Side-chain replacements in an antibody Fv modelled against a putative nickel-responsive regulator

The binder covered a surface of helices and strands on which exposed aromatic side chains lay among glutamates and arginines. This surface belonged to a putative nickel-responsive regulator from the TACK group, and the sequence used may represent only one domain of it. All structures and all effects on binding described here were computed rather than measured.

Target sequence: MTEGVVRTGISLPANLLREFDELIRARGYKNRSKAISDALVHYISEYRWEMAEKEVVGVISLVYDRETRGVSDALTELEHSYSRNIISTLHVHITEDRCLEVIVARGYASDINRLAGRLMSQRGVVQLKLLTT

Starting heavy and light chains: VH: DVQLQESGPSLVKPSQTLSLTCSVTGDSVSKKGWSWIRKFPGNRLEYMGYVSRMGQRYYNPSLKSRISITRDTSKNQYYLDLNSVTTEDTATYYCANRILEYWGQGTLVTVSA VL: DIVLTQSPATLSVTPGNSVSLSCRASQSISLELHWYQQKSHESPRLLIKYAAARLSGIPSRFSGSGSGTDFTLSINSVETEDFGMYFCQQSYELPWTFGGGTKLEIK

This is the structural model for those sequences.
Amino acid sequence: MTEGVVRTGISLPANLLREFDELIRARGYKNRSKAISDALVHYISEYRWEMAEKEVVGVISLVYDRETRGVSDALTELEHSYSRNIISTLHVHITEDRCLEVIVARGYASDINRLAGRLMSQRGVVQLKLLTT
Amino acid sequence: DVQLQESGPSLVKPSQTLSLTCSVTGDSVSKKGWSWIRKFPGNRLEYMGYVSRMGQRYYNPSLKSRISITRDTSKNQYYLDLNSVTTEDTATYYCANRILEYWGQGTLVTVSA
Amino acid sequence: DIVLTQSPATLSVTPGNSVSLSCRASQSISLELHWYQQKSHESPRLLIKYAAARLSGIPSRFSGSGSGTDFTLSINSVETEDFGMYFCQQSYELPWTFGGGTKLEIK
Repeated sequence: MTEGVVRTGISLPANLLREFDELIRARGYKNRSKAISDALVHYISEYRWEMAEKEVVGVISLVYDRETRGVSDALTELEHSYSRNIISTLHVHITEDRCLEVIVARGYASDINRLAGRLMSQRGVVQLKLLTT
Repeated sequence: DVQLQESGPSLVKPSQTLSLTCSVTGDSVSKKGWSWIRKFPGNRLEYMGYVSRMGQRYYNPSLKSRISITRDTSKNQYYLDLNSVTTEDTATYYCANRILEYWGQGTLVTVSA
Repeated sequence: DIVLTQSPATLSVTPGNSVSLSCRASQSISLELHWYQQKSHESPRLLIKYAAARLSGIPSRFSGSGSGTDFTLSINSVETEDFGMYFCQQSYELPWTFGGGTKLEIK
């Protein structure tokens, strides 16, 4: 999924594309797709660089199936590795088989987003929502 | 532009605390996050930790509870304290902004009896 | 911890020739790979952020590529001031880690 190419079509203003094609030819690009990819990487990296100092407070709400083998230990272990970010947690039995966990976290947005992503990827987690300030 | 300068002793005895100062000019210590990094003999770099703009600290678990990073906004400085040093802590120590874009010139600290 | 493996450890090149330096991550780090140059008695200098975005003031002969686990720093037509150490660094997860470095030296 993450290491191939995806083919897609886009619509662009004709004058813009003409200027782009002239510029990239002058810069030695042989392939429009390569030039576009480099432009996208540059745009993404400048945005991430600009946001690197952003600190947020987040609320992570997740529901998991407590009957999944090892899920509670896996979640606890992962949360422990982010203990510097975690302000508080609330654990609620919704049903005999399902638990809700609410985590209030603070820190750099990238750390909070990564914690949420890792929690979501654990076997047994059935949903997760992240809200940030 | 921002400039960073490390200062402190160049020689520290085993079991003592290594204490370094980073003086920041061209920016406010309170408005950004700041890092410490060290480079061992043999060119191995290790990220040590940071203090954030809002005062949050991160310390590399490899340093366990031996590390402390603090700041003094009135002096526009931030500090590294590394407790209970051994000869394995001999390294060149760098201060930098948190995202490691701007680095100080580095200061060699030798831990030796 | 994410391990970054740089190869080769030493790269001997005649000025004017082109080289490629490799950095491989032990897990996917998306685009969160940065390249530094460090010359003798100097501090590290950031060349490339986020795999491919060259910083202002860095000569255009330097370029970066890759994503995920495999990253490359390319130097087209090496100049004498380019000799020194090159390190990759990941910012994907803490602790941030560095590669072991590639020494670029004159052949």

Numbering runs sequentially along each chain, and residues given without a chain label are the target's. At the outset, the heavy-chain CDR-H2 loop lay against Glu55, Arg84, Arg106 and Tyr108. CDR-H3 and the light chain met around the helical residue Trp49, while light-chain CDR-L3 reached Arg114 and Arg118. Each trial was made on the running best, initially the starting design.

The first trial combined heavy-chain Ser52Leu + light-chain Leu94Phe. The serine, in CDR-H2, had hydrogen-bonded to Glu55 and rested against Tyr108; the leucine, in CDR-L3, had grazed Arg84 and Asp111. In this variant, the binder's predicted hold on the target was far weaker. No reliable complex emerged. Both side chains had grown, so crowding was plausible, but neither could be singled out.

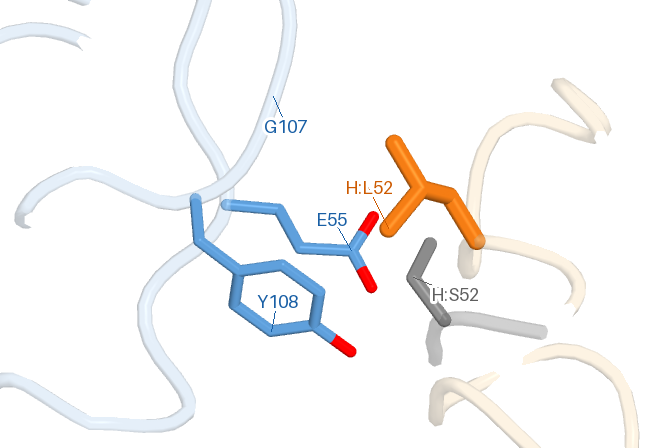
Heavy-chain Ser52Leu beside the target's Glu55, Gly107 and Tyr108, with the old side chain gray, the new one orange and target residues blue. Throughout, dashed lines are the polar contacts of just the one model drawn; a bond that most other predictions lack is treated as absent in the text.

Heavy-chain Gln56Val + light-chain Tyr50Leu came next. The glutamine, in CDR-H2, had hydrogen-bonded to the backbone of Arg84 and Arg106, and the tyrosine, in CDR-L2, had lain against Ser45, Arg48 and Trp49. Swapped into the running best, the pair boosted predicted binding and was carried forward. The valine packed against both arginines, and the leucine kept the tyrosine's partners. Heavy-chain Met54 also reached the target's Val56 and Val57, and heavy-chain Glu101 gained a hydrogen bond to Trp49. Smaller nonpolar side chains may have let the surfaces settle closer, although their separate contributions were unresolved.

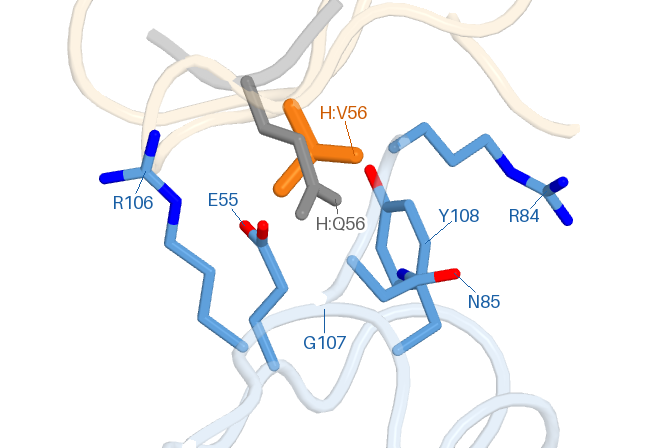
Heavy-chain Gln56Val among the target's Arg84, Asn85 and Arg106.

In heavy-chain Ile99Val + light-chain Leu94Met, the isoleucine of CDR-H3 had contacted Trp49 and Glu53, while the leucine had brushed Arg84. Versus the running best, the variant was predicted to bind about equally well, and it was not retained. The valine kept Trp49 but lost Glu53, and the methionine remained peripheral. Heavy-chain Met54 and Arg98 also shed contacts, apparently at little cost. Conservative nonpolar replacements seemed tolerable at both sites.

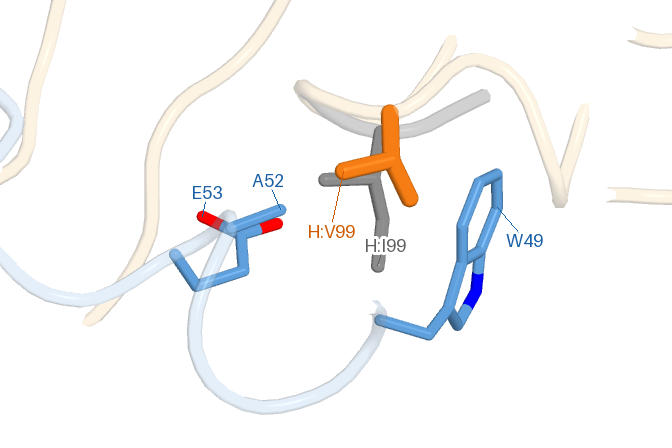
Heavy-chain Ile99Val near the target's Trp49, Ala52 and Glu53.

Heavy-chain Ser52Asp + Ile99Ser altered both the hydrogen-bond partner of Glu55 and the residue covering Trp49 and Glu53. The computed verdict was far worse. The aspartate placed a negative charge beside Glu55, and heavy-chain Met54 lost its backbone hydrogen bond to that glutamate and its contact with Val57. Repulsion was a likely cause, though the new serine, while keeping the isoleucine's partners, also offered Trp49 less nonpolar surface.

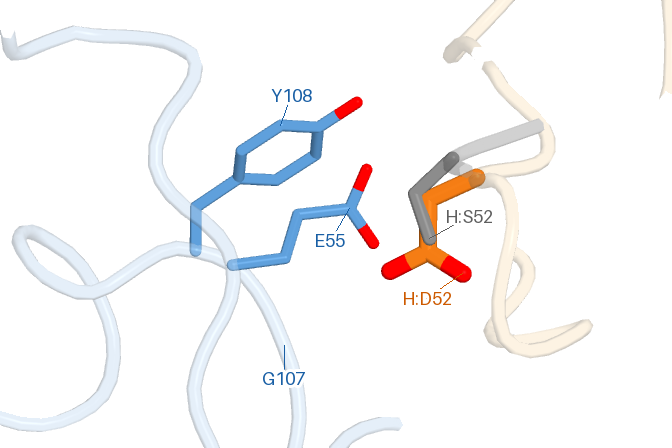
Heavy-chain Ser52Asp beside the target's Glu55, Gly107 and Tyr108.

Heavy-chain Val56Phe + light-chain Leu94Arg changed the valine lying on Arg84 and Arg106 and the leucine at the edge of Arg84. Following these replacements, the binder was expected to bind much more weakly, and it could not be placed with confidence. The ring may have been too bulky for the valine's site, or the added arginine may have been repelled by Arg84.

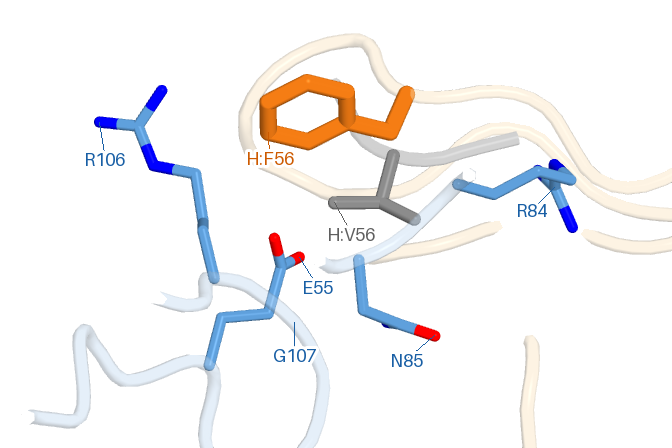
Heavy-chain Val56Phe among the target's Glu55, Arg84 and Arg106.

Heavy-chain Tyr50Leu + Met54Arg both fell in CDR-H2. The tyrosine had packed against Tyr108; the methionine had bonded to Glu55 through its backbone and lain across the target's Glu55, Val56, Val57 and Arg106. Introduced into this binder, they were a large setback for predicted binding. No dependable arrangement was found. Losing an aromatic contact and putting a positive charge near the valines and Arg106 were both plausible explanations.

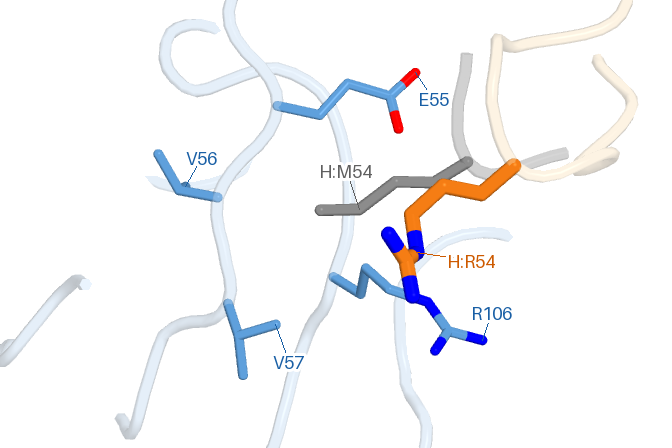
Heavy-chain Met54Arg against the target's Glu55, Val56, Val57 and Arg106.

Heavy-chain Ser52Thr + light-chain Leu94Gln revisited the serine between Glu55 and Tyr108 and the leucine near Arg84. The modelled hold on the target was weaker. The threonine preserved the hydrogen bond and added packing against Glu55, but the glutamine found no stable partner, and heavy-chain Glu101 lost its bond to Trp49. The extra methyl group may have nudged the binder, although the glutamine could equally have been responsible.

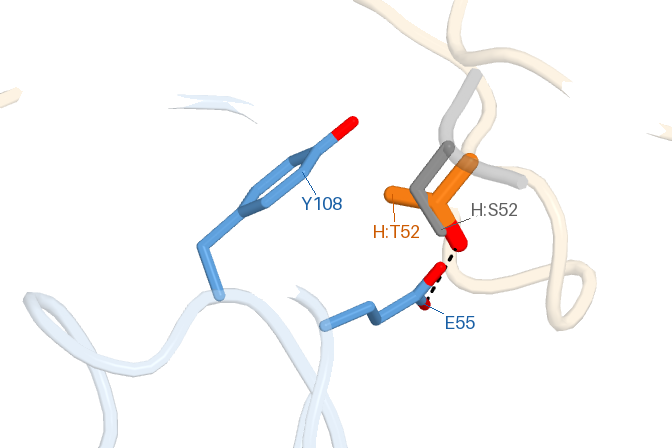
Heavy-chain Ser52Thr beside the target's Glu55 and Tyr108.

Heavy-chain Ser52Ala + light-chain Ser30Asp removed the hydroxyl that bonded to Glu55 and changed a CDR-L1 serine that had skimmed Arg48. Swapped into the running best, the pair left predicted binding essentially unaltered and was set aside. The alanine kept only Tyr108, while the aspartate formed a salt bridge with Arg48. Either the hydrogen bond was dispensable or the salt bridge offset its loss.

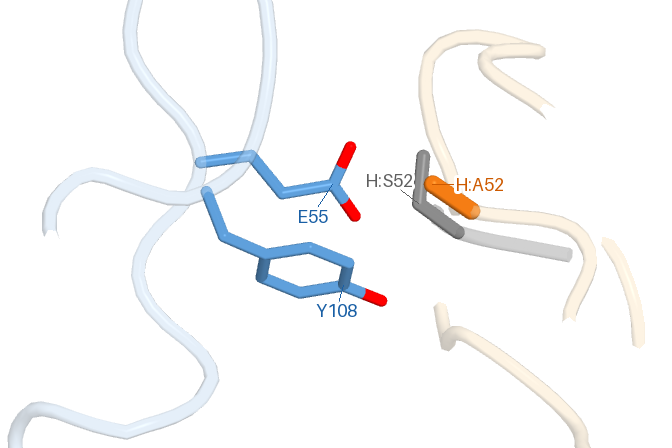
Heavy-chain Ser52Ala beside the target's Glu55 and Tyr108.

In heavy-chain Arg53Asn + light-chain Leu94Gln, the CDR-H2 arginine had packed against Glu55 and bonded to it through its own backbone, and the leucine had bordered Arg84. Versus the running best, the variant was predicted to bind far worse. The asparagine contacted Lys54 and Glu55 and bonded to the latter's backbone, while the glutamine again lacked a partner. Heavy-chain Ser52 lost Tyr108, heavy-chain Met54 lost its bond to Glu55, and heavy-chain Val56 lost Arg84. The loop appeared to have shifted, and new contacts between CDR-H1 and Glu53 evidently did not compensate.

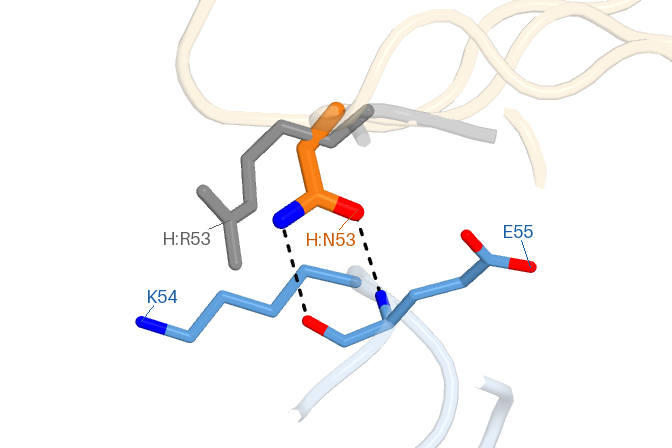
Heavy-chain Arg53Asn near the target's Lys54 and Glu55.

Light-chain Tyr92Phe was tried alone, at a CDR-L3 residue whose backbone had hydrogen-bonded to Arg114. The computed verdict was no appreciable difference, and the tyrosine stayed. The phenylalanine made only glancing contact with Arg114, which suggested that neither the hydroxyl nor that bond contributed much.

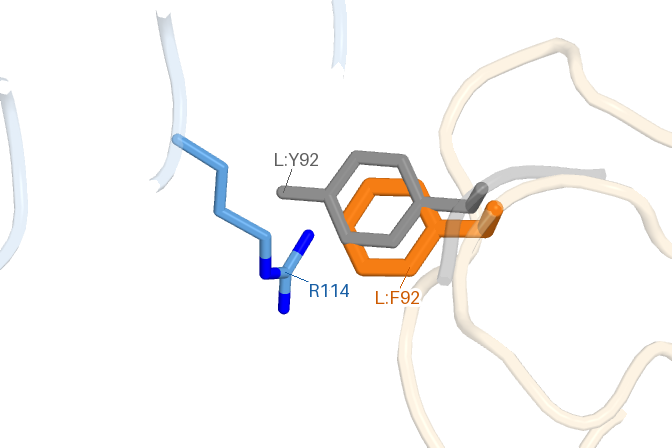
Light-chain Tyr92Phe next to the target's Arg114.

Heavy-chain Gly33Glu + Arg98Ser paired a CDR-H1 glycine on the fringe of Tyr108 with a CDR-H3 arginine that had salt-bridged Glu53, bonded to the backbone of the target's Ala52 and packed against Tyr108. Following these replacements, predicted binding was much weaker. No convincing complex was obtained. Removing a positive charge and adding a negative one probably suited this acidic patch poorly, and the glutamate may also have lacked room.

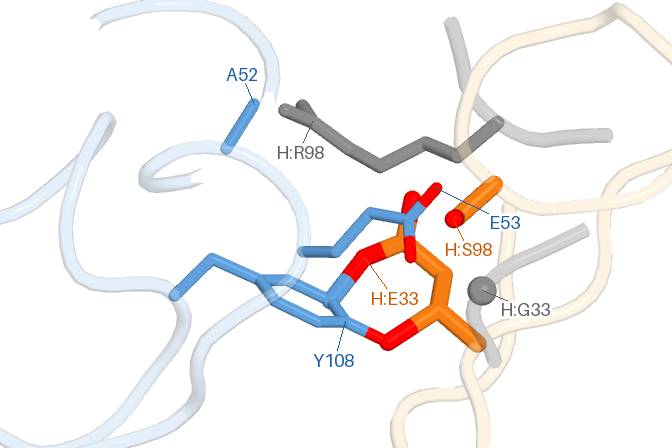
Heavy-chain Arg98Ser and Gly33Glu near the target's Ala52, Glu53 and Tyr108.

Heavy-chain Ile99Pro changed only the residue lying against Trp49 and Glu53. Introduced into this binder, it was an improvement for predicted binding and became part of the running best. The proline kept both partners, while heavy-chain Arg98 lost its bond to the backbone of the target's Ala52. The contacts therefore did not explain the gain; the ring may have stiffened CDR-H3 while still presenting a nonpolar face to the tryptophan.

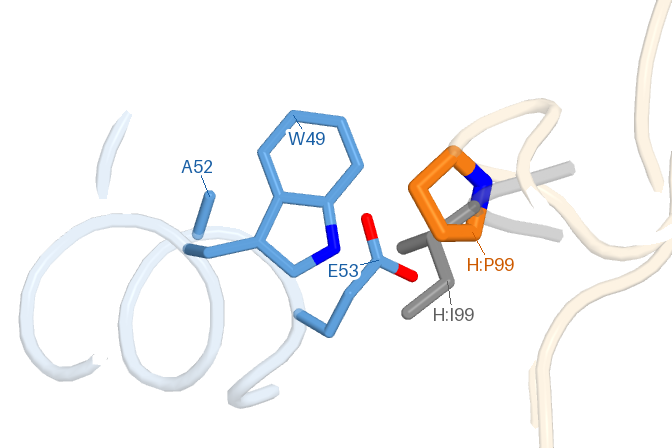
Heavy-chain Ile99Pro against the target's Trp49, Ala52 and Glu53.

Heavy-chain Ser52Gly + Pro99Asp removed the side chain between Glu55 and Tyr108 and exchanged the proline on Trp49 and Glu53 for an acid. In this variant, the predicted hold was far weaker, with no trustworthy placement of the binder. The aspartate may have been repelled by Glu53, and both replacements could have loosened their loops.

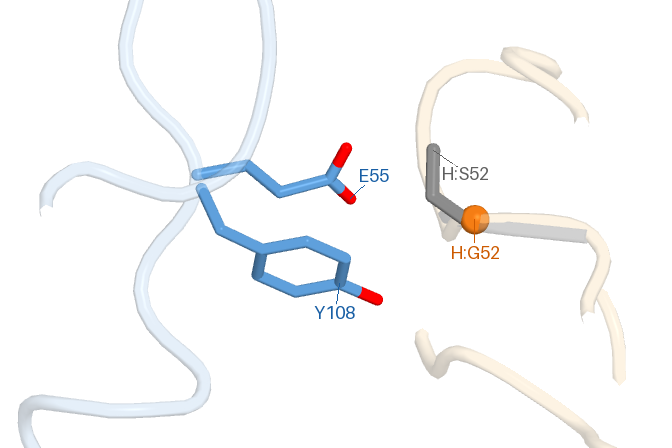
Heavy-chain Ser52Gly, laid onto the earlier design's pose, beside the target's Glu55 and Tyr108.

Heavy-chain Ser52Thr + light-chain Ala53Lys changed the same serine along with a CDR-L2 alanine that had scarcely reached Ser45. Swapped into the running best, the pair greatly impaired modelled binding. The threonine again bonded to Glu55. The new lysine contacted His42 and salt-bridged Glu46, but light-chain Lys49 lost its own bridge to Glu46, and light-chain His34 lost Trp49. Despite new hydrogen bonds to Ser45 and Arg48, the lysine seemed mainly to displace an existing pairing. The threonine, now present in a second weaker variant, also remained suspect.

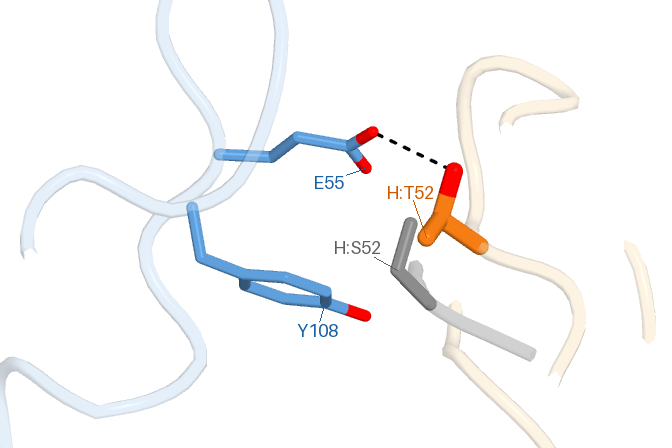
Heavy-chain Ser52Thr with the target's Glu55 and Tyr108.

In heavy-chain Arg53Gln + light-chain Ala52Arg, the original arginine had bonded to Glu55 through its backbone, and the CDR-L2 alanine had just reached Val41. Versus the running best, the variant was predicted to bind better, and both replacements were kept. The glutamine preserved the backbone bond, apparently without the loop shift seen in the asparagine variant, and the new arginine packed against Val41. That added contact may have helped, but neither replacement was tested alone.

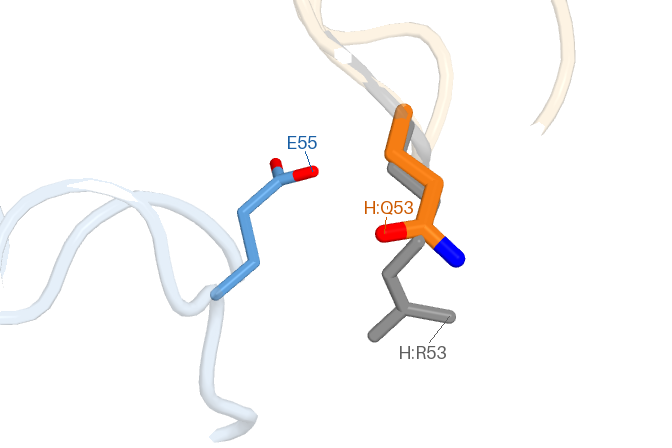
Heavy-chain Arg53Gln beside the target's Glu55.

Heavy-chain Arg57Ser + light-chain Arg52Ile altered a CDR-H2 arginine on the margin of Arg84 and the arginine resting on Val41. The computed verdict was worse. The serine stayed marginal and the isoleucine still packed against Val41, so the contacts offered no explanation. The loss of positive charge or of side-chain reach may have mattered.

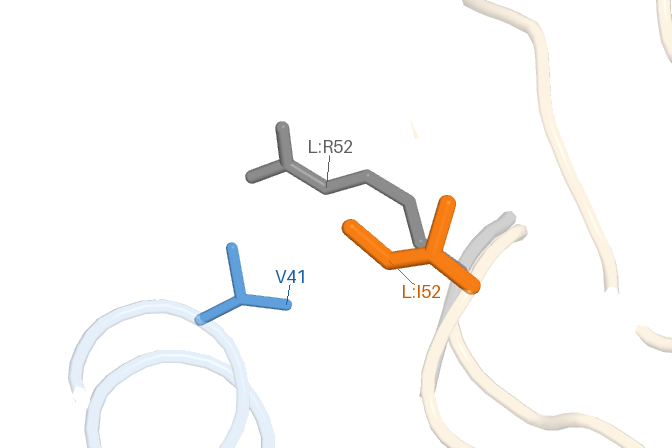
Light-chain Arg52Ile against the target's Val41.

The best design overall carried heavy-chain Arg53Gln + Gln56Val + Ile99Pro and light-chain Tyr50Leu + Ala52Arg. Its interface was modelled with confidence, and it was predicted to bind far better than the starting design.

Final heavy and light chains: VH: DVQLQESGPSLVKPSQTLSLTCSVTGDSVSKKGWSWIRKFPGNRLEYMGYVSQMGVRYYNPSLKSRISITRDTSKNQYYLDLNSVTTEDTATYYCANRPLEYWGQGTLVTVSA VL: DIVLTQSPATLSVTPGNSVSLSCRASQSISLELHWYQQKSHESPRLLIKLARARLSGIPSRFSGSGSGTDFTLSINSVETEDFGMYFCQQSYELPWTFGGGTKLEIK

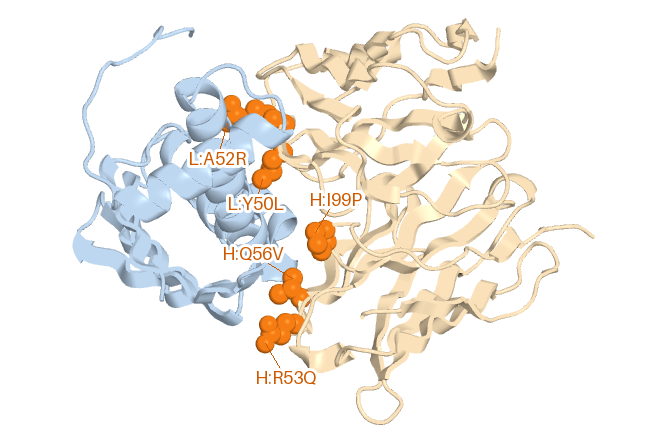
The whole final complex, with the target pale blue, the binder pale orange and the side chains that differ from the start as orange spheres.

The predictions favored a binder that enclosed Trp49 and followed the strands around Glu55 and Tyr108. At Trp49 they favored compact nonpolar residues, heavy-chain Pro99 and light-chain Leu50, supported by light-chain His34 and Leu46 and a hydrogen bond from heavy-chain Glu101. Along the strands, the preferred arrangement had a small, uncharged residue at heavy-chain position 52, backbone bonds to Glu55 from heavy-chain Gln53 and Met54, aromatic heavy-chain Tyr50 against Tyr108, and heavy-chain Val56 on Arg84 and Arg106. Opposite charges met where heavy-chain Arg98 faced Glu53, light-chain Lys49 faced Glu46 and light-chain Glu93 faced Arg114, while light-chain Arg52 extended the interface to Val41.

The predictions disfavored variants that brought acids near Glu53 or Glu55, enlarged heavy-chain positions 52, 54 or 56, or added a competing lysine near Glu46. At light-chain position 94, only methionine replaced leucine without a predicted loss. Because these replacements were all tried in pairs, the cautions apply more firmly to the combinations than to any single residue.